Interviewer: The target is a SAM domain-containing protein from an unclassified Pseudogymnoascus.

Target sequence: MSTMETLADILHSLGISEYLGSFIAAGFLTWTDLLDITEAELESLDVKRGHRRKLQRRIATERGLPKGTPLVPSPPVADV

Starting minibinder: RRSPRARRRRAKYRRVIAALRGMTSEAAIARRARVVAAQVGLTPEEIQMAIDVFITLVRERRRLRGEPPQ

Folding the sequences together gives this model.
Amino acid sequence: MSTMETLADILHSLGISEYLGSFIAAGFLTWTDLLDITEAELESLDVKRGHRRKLQRRIATERGLPKGTPLVPSPPVADV
Amino acid sequence: RRSPRARRRRAKYRRVIAALRGMTSEAAIARRARVVAAQVGLTPEEIQMAIDVFITLVRERRRLRGEPPQ
């Protein structure tokens, strides 16, 4: 299993490795664990908005979602 | 949406990582992680994952501080 991309590798590729410790401390140890992270969880970990979008776009790509798929399923923004 | 099992596993991971906070010796981390992870009921595979991840974090922190590898 020496060639699998780690959470650290993915965060480095996105330029947001500063959050690695925060994700690990919150119990997100693998990239697979992170795929289900919510906007609320990202906000609670103080992930900056632009960095949240980078991560969410990478997650969408991992899941094979079409380009342009809404990154934040947050109807409150639409309601405000 | 995440399952109740995944939520419980994440809570166990949080407990293990908290027990390792501040440690820098890779050998000591592996020993303590195995003890704590067994206490909280992680599987052997989950224990090894937690060890590998925390060691990666320790190595990254050393790199960011400019400290040489041990």
């Amino acid at each position: 299993m020496s060639t699998m991309e780690t959470l650290a590798d993915i965060l480095h590729s996105l330029g947001i490795s500063e959050y690695l410790g925060s994700f690990i401390a919150a119990g997100f140890l693998t990239w697979t664990d992170l795929l289900d992270i919510t906007e609320a969880e990202l906000e609670s970990l103080d992930v900056k908005r632009g960095h949240r979008r980078k991560l969410q776009r990478r997650i969408a790509t991992e899941r094979g979602l079409p380009k342009g798929t809404p990154l934040v399923p947050s109807p409150p923004v639409a309601d405000v | 949406r995440r399952s109740p099992r995944a939520r419980r596993r994440r809570a166990k991971y949080r407990r293990v990582i908290a027990a390792l906070r501040g440690m820098t010796s890779e050998a000591a981390i592996a020993r303590r992680a195995r003890v704590v992870a067994a206490q909280v009921g992680l599987t052997p595979e989950e224990i090894q994952m937690a060890i590998d991840v925390f060691i990666t974090l320790v190595r990254e922190r050393r790199r960011l501080r400019g400290e040489p590898p041990q």

Designer: Every structure and binding effect described here is computed, not measured.

Interviewer: What do the binder substitutions Leu57Ile and Glu60His do?

Designer: In helix 3, Leu57 rests against target Leu20, Gly21 and Ile24, and Glu60 against Leu20. The variant is predicted to bind far worse, with no reliable placement on the target. Isoleucine's branching near the backbone may fit poorly, though either substitution could be responsible.

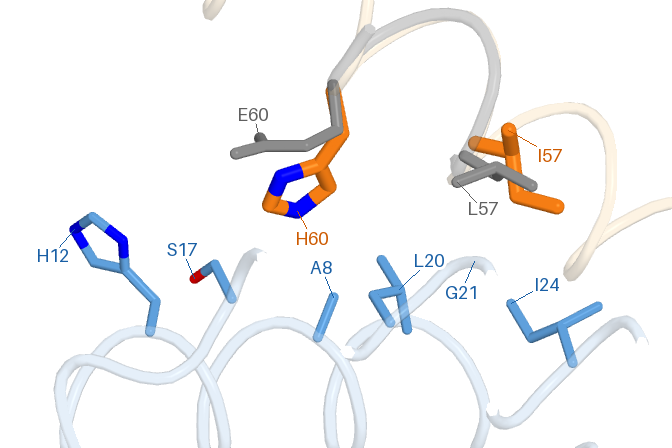
Leu57Ile and Glu60His near target Leu20, Gly21 and Ile24, with old side chains gray, new ones orange and target residues blue. Each close-up shows one of several predicted models, with close polar atoms joined by dashes; only those that persist from model to model count as bonds in the text.

Interviewer: What about Arg2Pro with Arg10Lys?

Designer: Loop residue Arg2 grazes target Asp36, while Arg10, in helix 1, lies against target Gly27 and Phe28 and forms a salt bridge with Glu41. Computed binding drops sharply, and no convincing complex emerges. Lysine keeps the charge but may lack arginine's reach and flat packing surface.

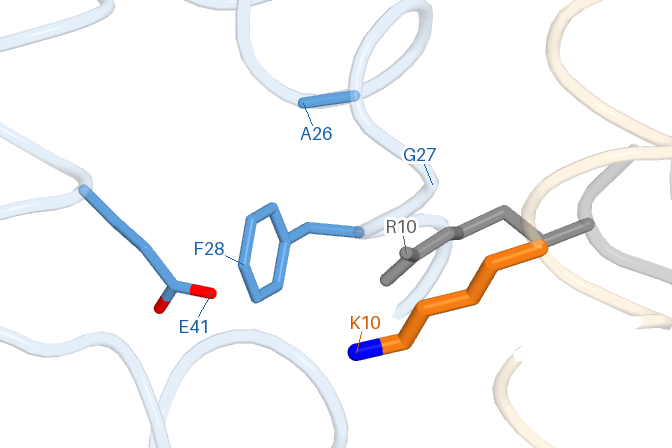
Arg10Lys beside target Gly27, Phe28 and Glu41.

Interviewer: And Arg1Ser with Ala37Gly?

Designer: Neither the terminal Arg1 nor Ala37, in helix 2, touches the target consistently. This pair is predicted to boost binding and is carried forward. Ser1 brushes target Asp36, and binder Ile17 gains target Ala25, but such small changes don't clearly explain the result.

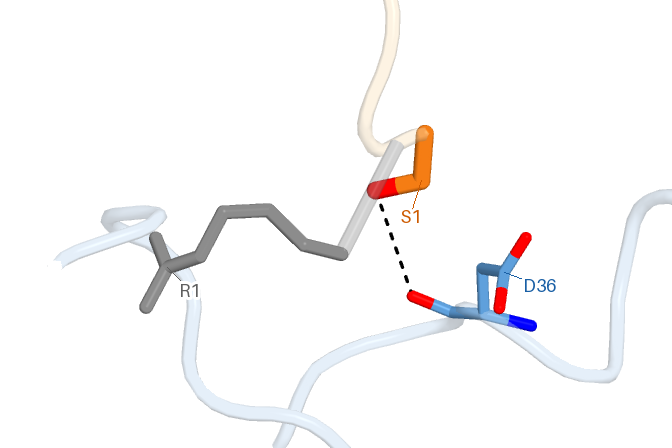
Arg1Ser near target Asp36, with the old binder laid onto the new pose.

Interviewer: From there, how do Ser1Leu and Arg14Tyr fare?

Designer: Ser1 has that light contact, and Arg14, in helix 1, leans on target Ala26. By the model, the variant is much less likely to bind. Leu1 makes no lasting contact, while Tyr14 covers target Ala25 and Ala26. Binder Ile17 trades target Ala25 for Leu29, so the ring may be crowding its neighbor.

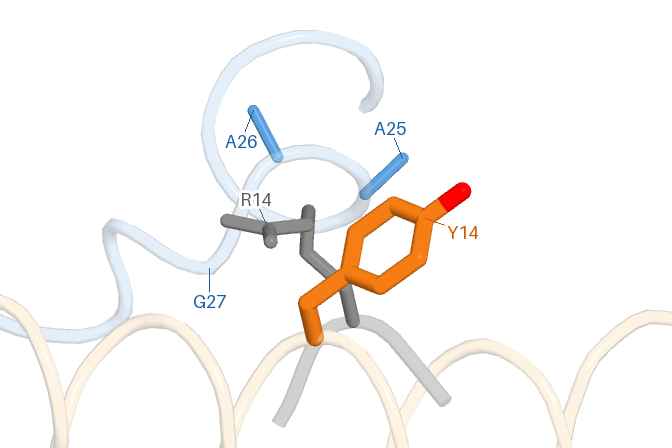
Arg14Tyr beside target Ala25, Ala26 and Gly27.

Interviewer: Suppose the substitutions are Arg10Asn and Arg14Ile?

Designer: These arginines together cover target Ala26 through Phe28 and reach Glu41. Predicted binding falls steeply, leaving the binder's position uncertain. Asparagine is short and neutral, so losing the salt bridge is a plausible contributor.

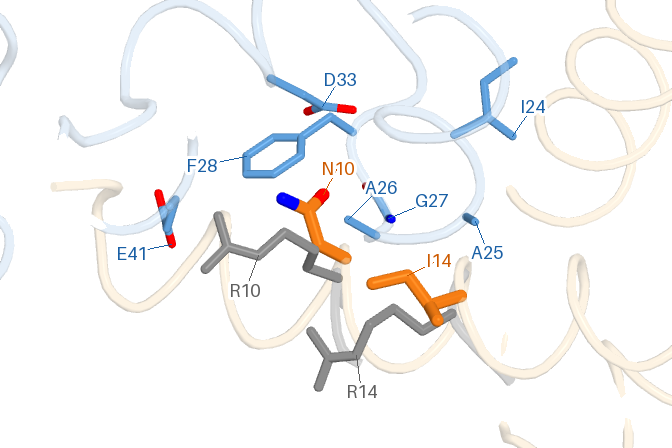
Arg10Asn and Arg14Ile, laid onto the earlier pose, near target Ala26, Phe28 and Glu41.

Interviewer: What happens with Arg10Trp and Glu60Gln?

Designer: Arg10 pairs with target Glu41, whereas Glu60 has no stable partner in the best design so far. The variant is predicted to bind much worse and has no dependable pose. Tryptophan offers a flat surface, but probably cannot stand in for a flexible, charged side chain.

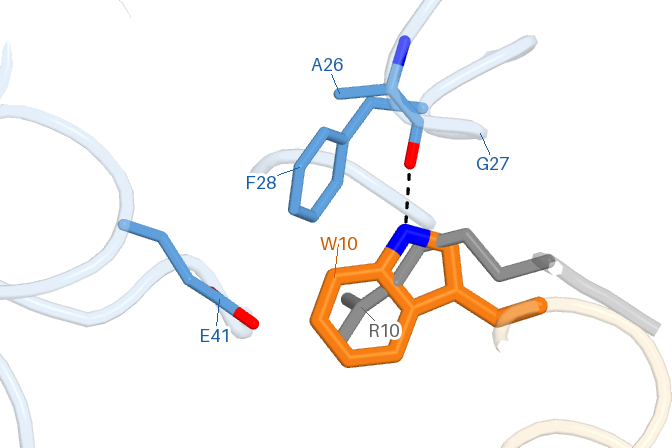
Arg10Trp near target Gly27, Phe28 and Glu41.

Interviewer: How about Ile17Phe with Glu60Pro?

Designer: Ile17, in helix 1, meets target Ile24 and Ala25, and Glu60 remains free. Computed binding goes far down. Phe17 contacts target Ile24 and Leu29, while helix 3 loses target Thr30 and Gly21 and picks up Met4. Proline may distort that helix, or the larger ring may shift the interface.

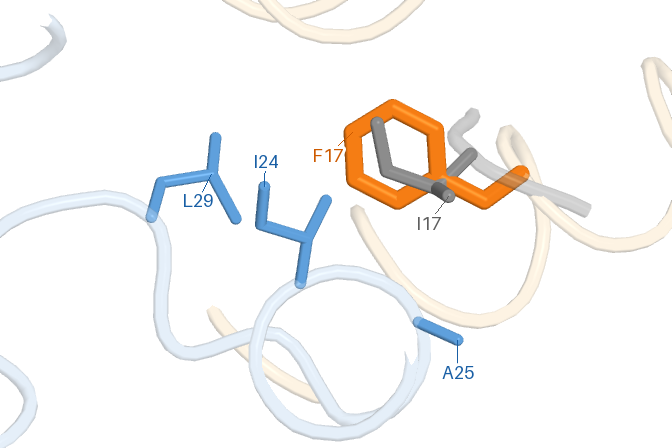
Ile17Phe beside target Ile24, Ala25 and Leu29.

Interviewer: And Arg10Pro together with Leu57Ala?

Designer: Arg10 lies along target Gly27 and Phe28, and Leu57 along Leu20, Gly21 and Ile24. The pair is predicted to diminish binding greatly, with no trustworthy arrangement of the complex. Proline removes the charge and may disrupt helix 1, while alanine probably leaves a hydrophobic patch uncovered.

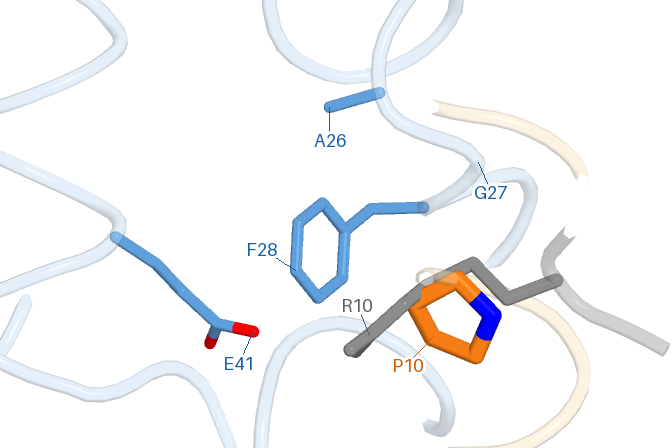
Arg10Pro near target Gly27, Phe28 and Glu41.

Interviewer: What comes of Ser1Gln and Asp52Asn?

Designer: Ser1 skims target Asp36, and Asp52, in helix 3, has no regular target partner. This variant is predicted to bind worse. Neither new residue holds a contact, and binder Ile17 loses target Ala25. A small residue may suit the terminus, but the evidence is thin.

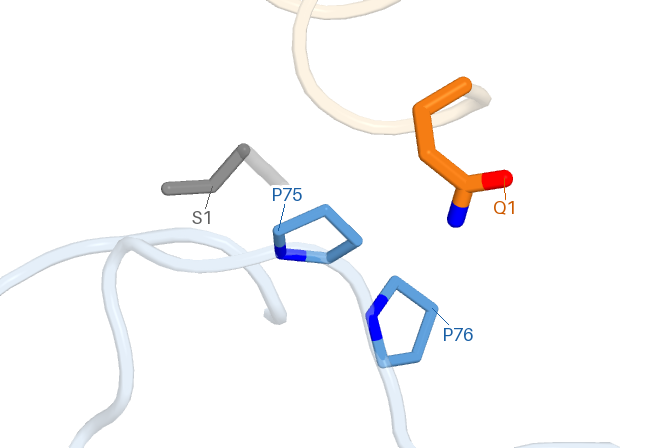
Ser1Gln with target Pro75 and Pro76, the old binder laid onto the new pose.

Interviewer: What about Tyr13His with Met49Tyr?

Designer: Tyr13, in helix 1, sits against target Gly27 and Leu29, and Met49, in helix 3, against Thr30. Computed binding goes down. Both positions keep their partners, His13 hydrogen-bonds to the target's Gly27 backbone, and Tyr49 adds target Leu29 and a hydrogen bond to the Leu7 backbone. These added contacts don't explain the decline.

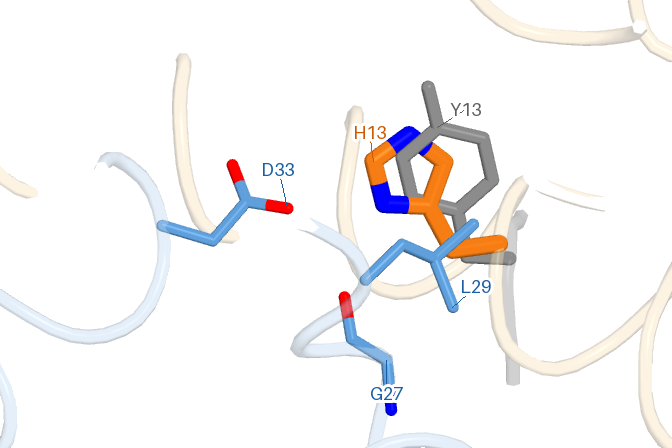
Tyr13His beside target Gly27, Leu29 and Asp33.

Interviewer: How do Arg10Glu and Ile17Phe do together?

Designer: Arg10 bridges to target Glu41, and Ile17 touches target Ile24 and Ala25. Binding is far less likely, by the model, which finds no clear docking position. Glu10 would probably repel target Glu41, though Phe17 may contribute, since it also appears in another poor variant.

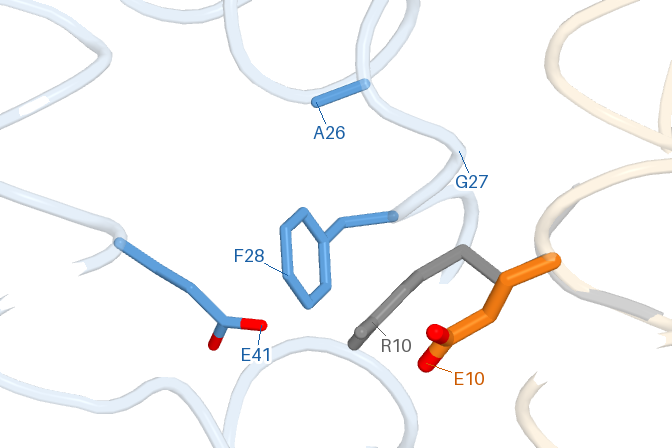
Arg10Glu, laid onto the earlier pose, near target Gly27, Phe28 and Glu41.

Interviewer: And Met49Thr with Glu60Tyr?

Designer: Met49 rests on target Thr30, while Glu60 is unengaged. The variant is predicted to bind better and becomes the best design so far. Thr49 meets target Leu29, and Tyr60 lies against target Ser17 and Leu20, hydrogen-bonding to the Ser17 backbone. Tyrosine's ring and hydroxyl plausibly extend the interface, although neither substitution can be credited alone.

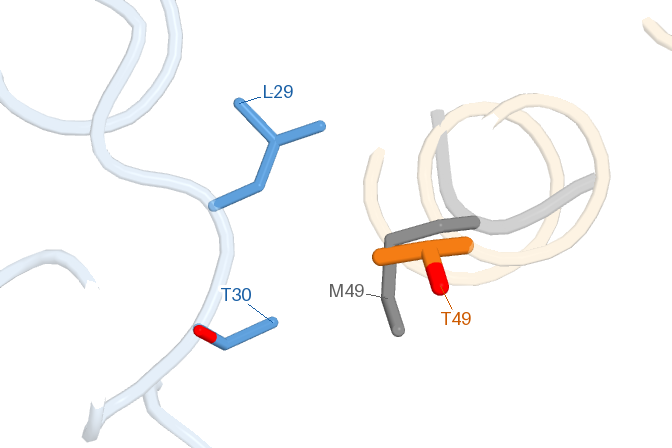
Met49Thr beside target Leu29 and Thr30.

Interviewer: On that background, what do Ile17Met and Arg61Met do?

Designer: Ile17 now sits against target Ile24 and Leu29, and Arg61, in helix 3, just reaches target Gly21. There is a large drop in computed binding. Met17 adds target Ala25, but Met61 has no steady partner and binder Thr49 loses target Leu29. Flexible methionine may brace this patch less well than isoleucine.

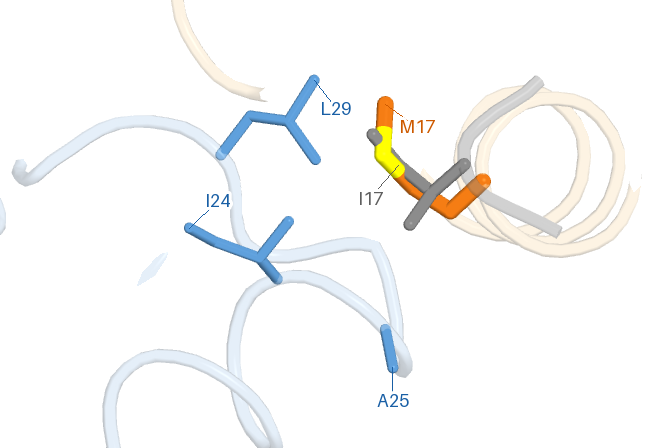
Ile17Met near target Ile24, Ala25 and Leu29.

Interviewer: What about Arg14Leu and Ile17Val?

Designer: Arg14 contacts target Ala26, and Ile17 spans target Ile24 and Leu29. These substitutions are predicted to diminish binding. Leu14 touches target Ala26 and Gly27, but Val17 keeps only Ile24, and binder Tyr13 and Thr49 lose packing too. Valine may be too short to span the patch.

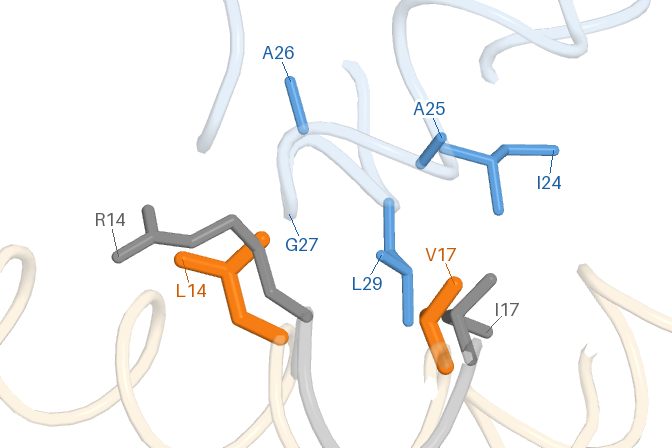
Arg14Leu and Ile17Val beside target Ile24, Ala26, Gly27 and Leu29.

Interviewer: And Leu57Trp with Tyr60Ser?

Designer: Leu57 covers target Leu20, Gly21 and Ile24, while Tyr60 holds target Ser17 and Leu20. By the model, this variant is less likely to bind. Trp57 keeps leucine's partners, but Ser60 loses tyrosine's, and binder Thr49 slips off target Leu29. Serine's shorter reach is a likely factor, though tryptophan's bulk could matter.

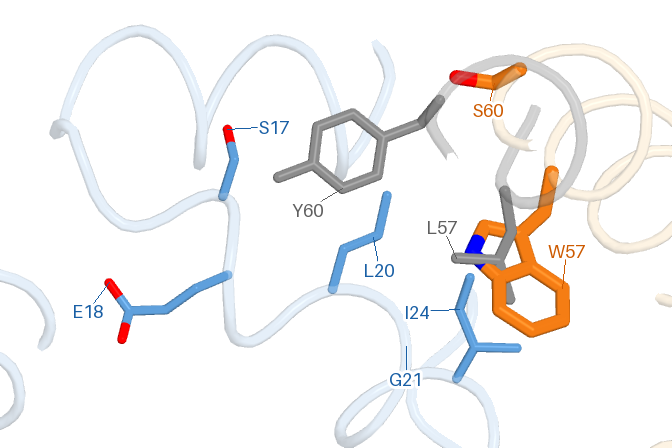
Leu57Trp and Tyr60Ser near target Ser17, Leu20, Gly21 and Ile24.

Interviewer: How does Arg2Pro fare with Ala27Glu?

Designer: Neither Arg2 nor Ala27, in helix 2, has a consistent target contact here. Computed binding is essentially unchanged, so neither substitution is kept. Pro2 grazes target Asp36, and Glu27 stays unengaged. This tolerance suggests that Arg10Lys drives the loss in the earlier Arg2Pro variant, although the backgrounds differ.

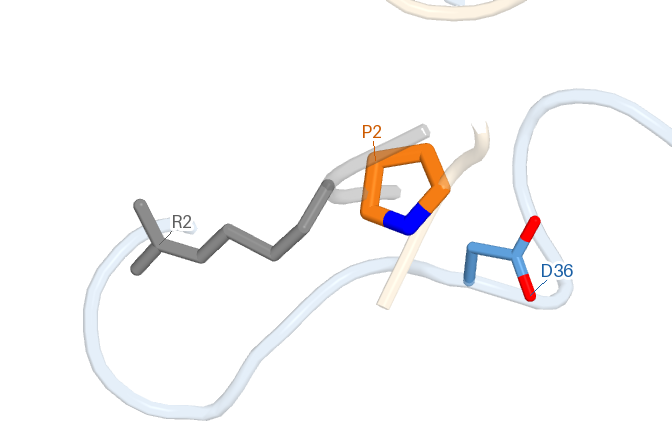
Arg2Pro near target Asp36.

Interviewer: What happens with Thr49Ala and Ala50Val?

Designer: Both sit in helix 3 and touch target Leu29, Ala50 only lightly. The variant is predicted to bind far worse. Ala49 loses its contact and Val50 gains none. Helix 3 picks up target Met4, but binder Arg9 loses a salt bridge to target Asp33, and binder Tyr13 leaves target Gly27. Altered packing around Leu29 may tilt the binder.

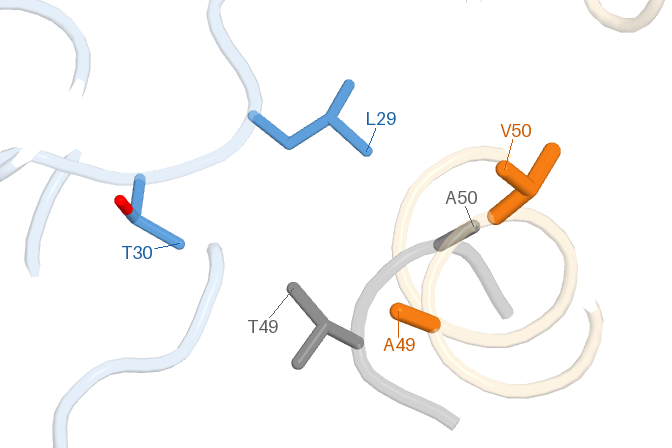
Thr49Ala and Ala50Val beside target Leu29 and Thr30.

Interviewer: Which design is best overall?

Designer: The one carrying Arg1Ser, Ala37Gly, Met49Thr and Glu60Tyr. It has a confidently modelled interface and is predicted to bind far better than the start.

Final sequence: SRSPRARRRRAKYRRVIAALRGMTSEAAIARRARVVGAQVGLTPEEIQTAIDVFITLVRYRRRLRGEPPQ

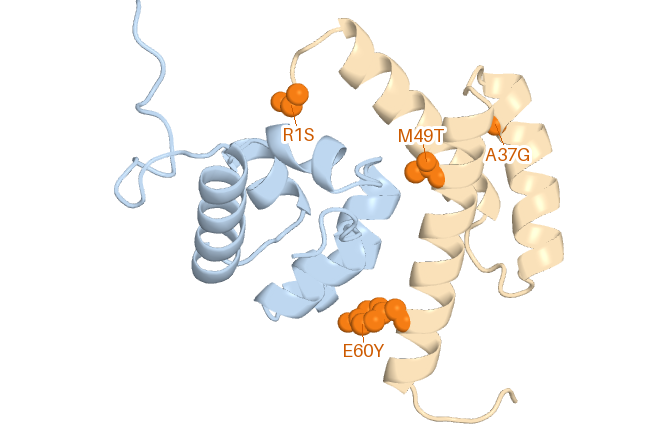
The final complex, with the target pale blue, the binder pale orange and side chains that differ from the start as orange spheres.

Interviewer: So what does this target want from a binder?

Designer: The predictions favor a hydrophobic center, with binder Tyr13, Ile17, Thr49, Val53 and Leu57 covering the patch around target Ile24 and Leu29. Beside it, they favor long, positive side chains: binder Arg9 and Arg10 pair with target Asp33 and Glu41, while Arg14 rests on target Ala26. At the edges, the favored design has an aromatic hydrogen-bond donor, Tyr60, against target Ser17 and Leu20, and a small Ser1 whose backbone hydrogen-bonds to target Asp36.

Because the substitutions come in pairs, single-position preferences remain inferences. Still, the predictions argue against replacing Arg10, even with lysine, reshaping Ile17 or Leu57, or putting proline in the contacting helices.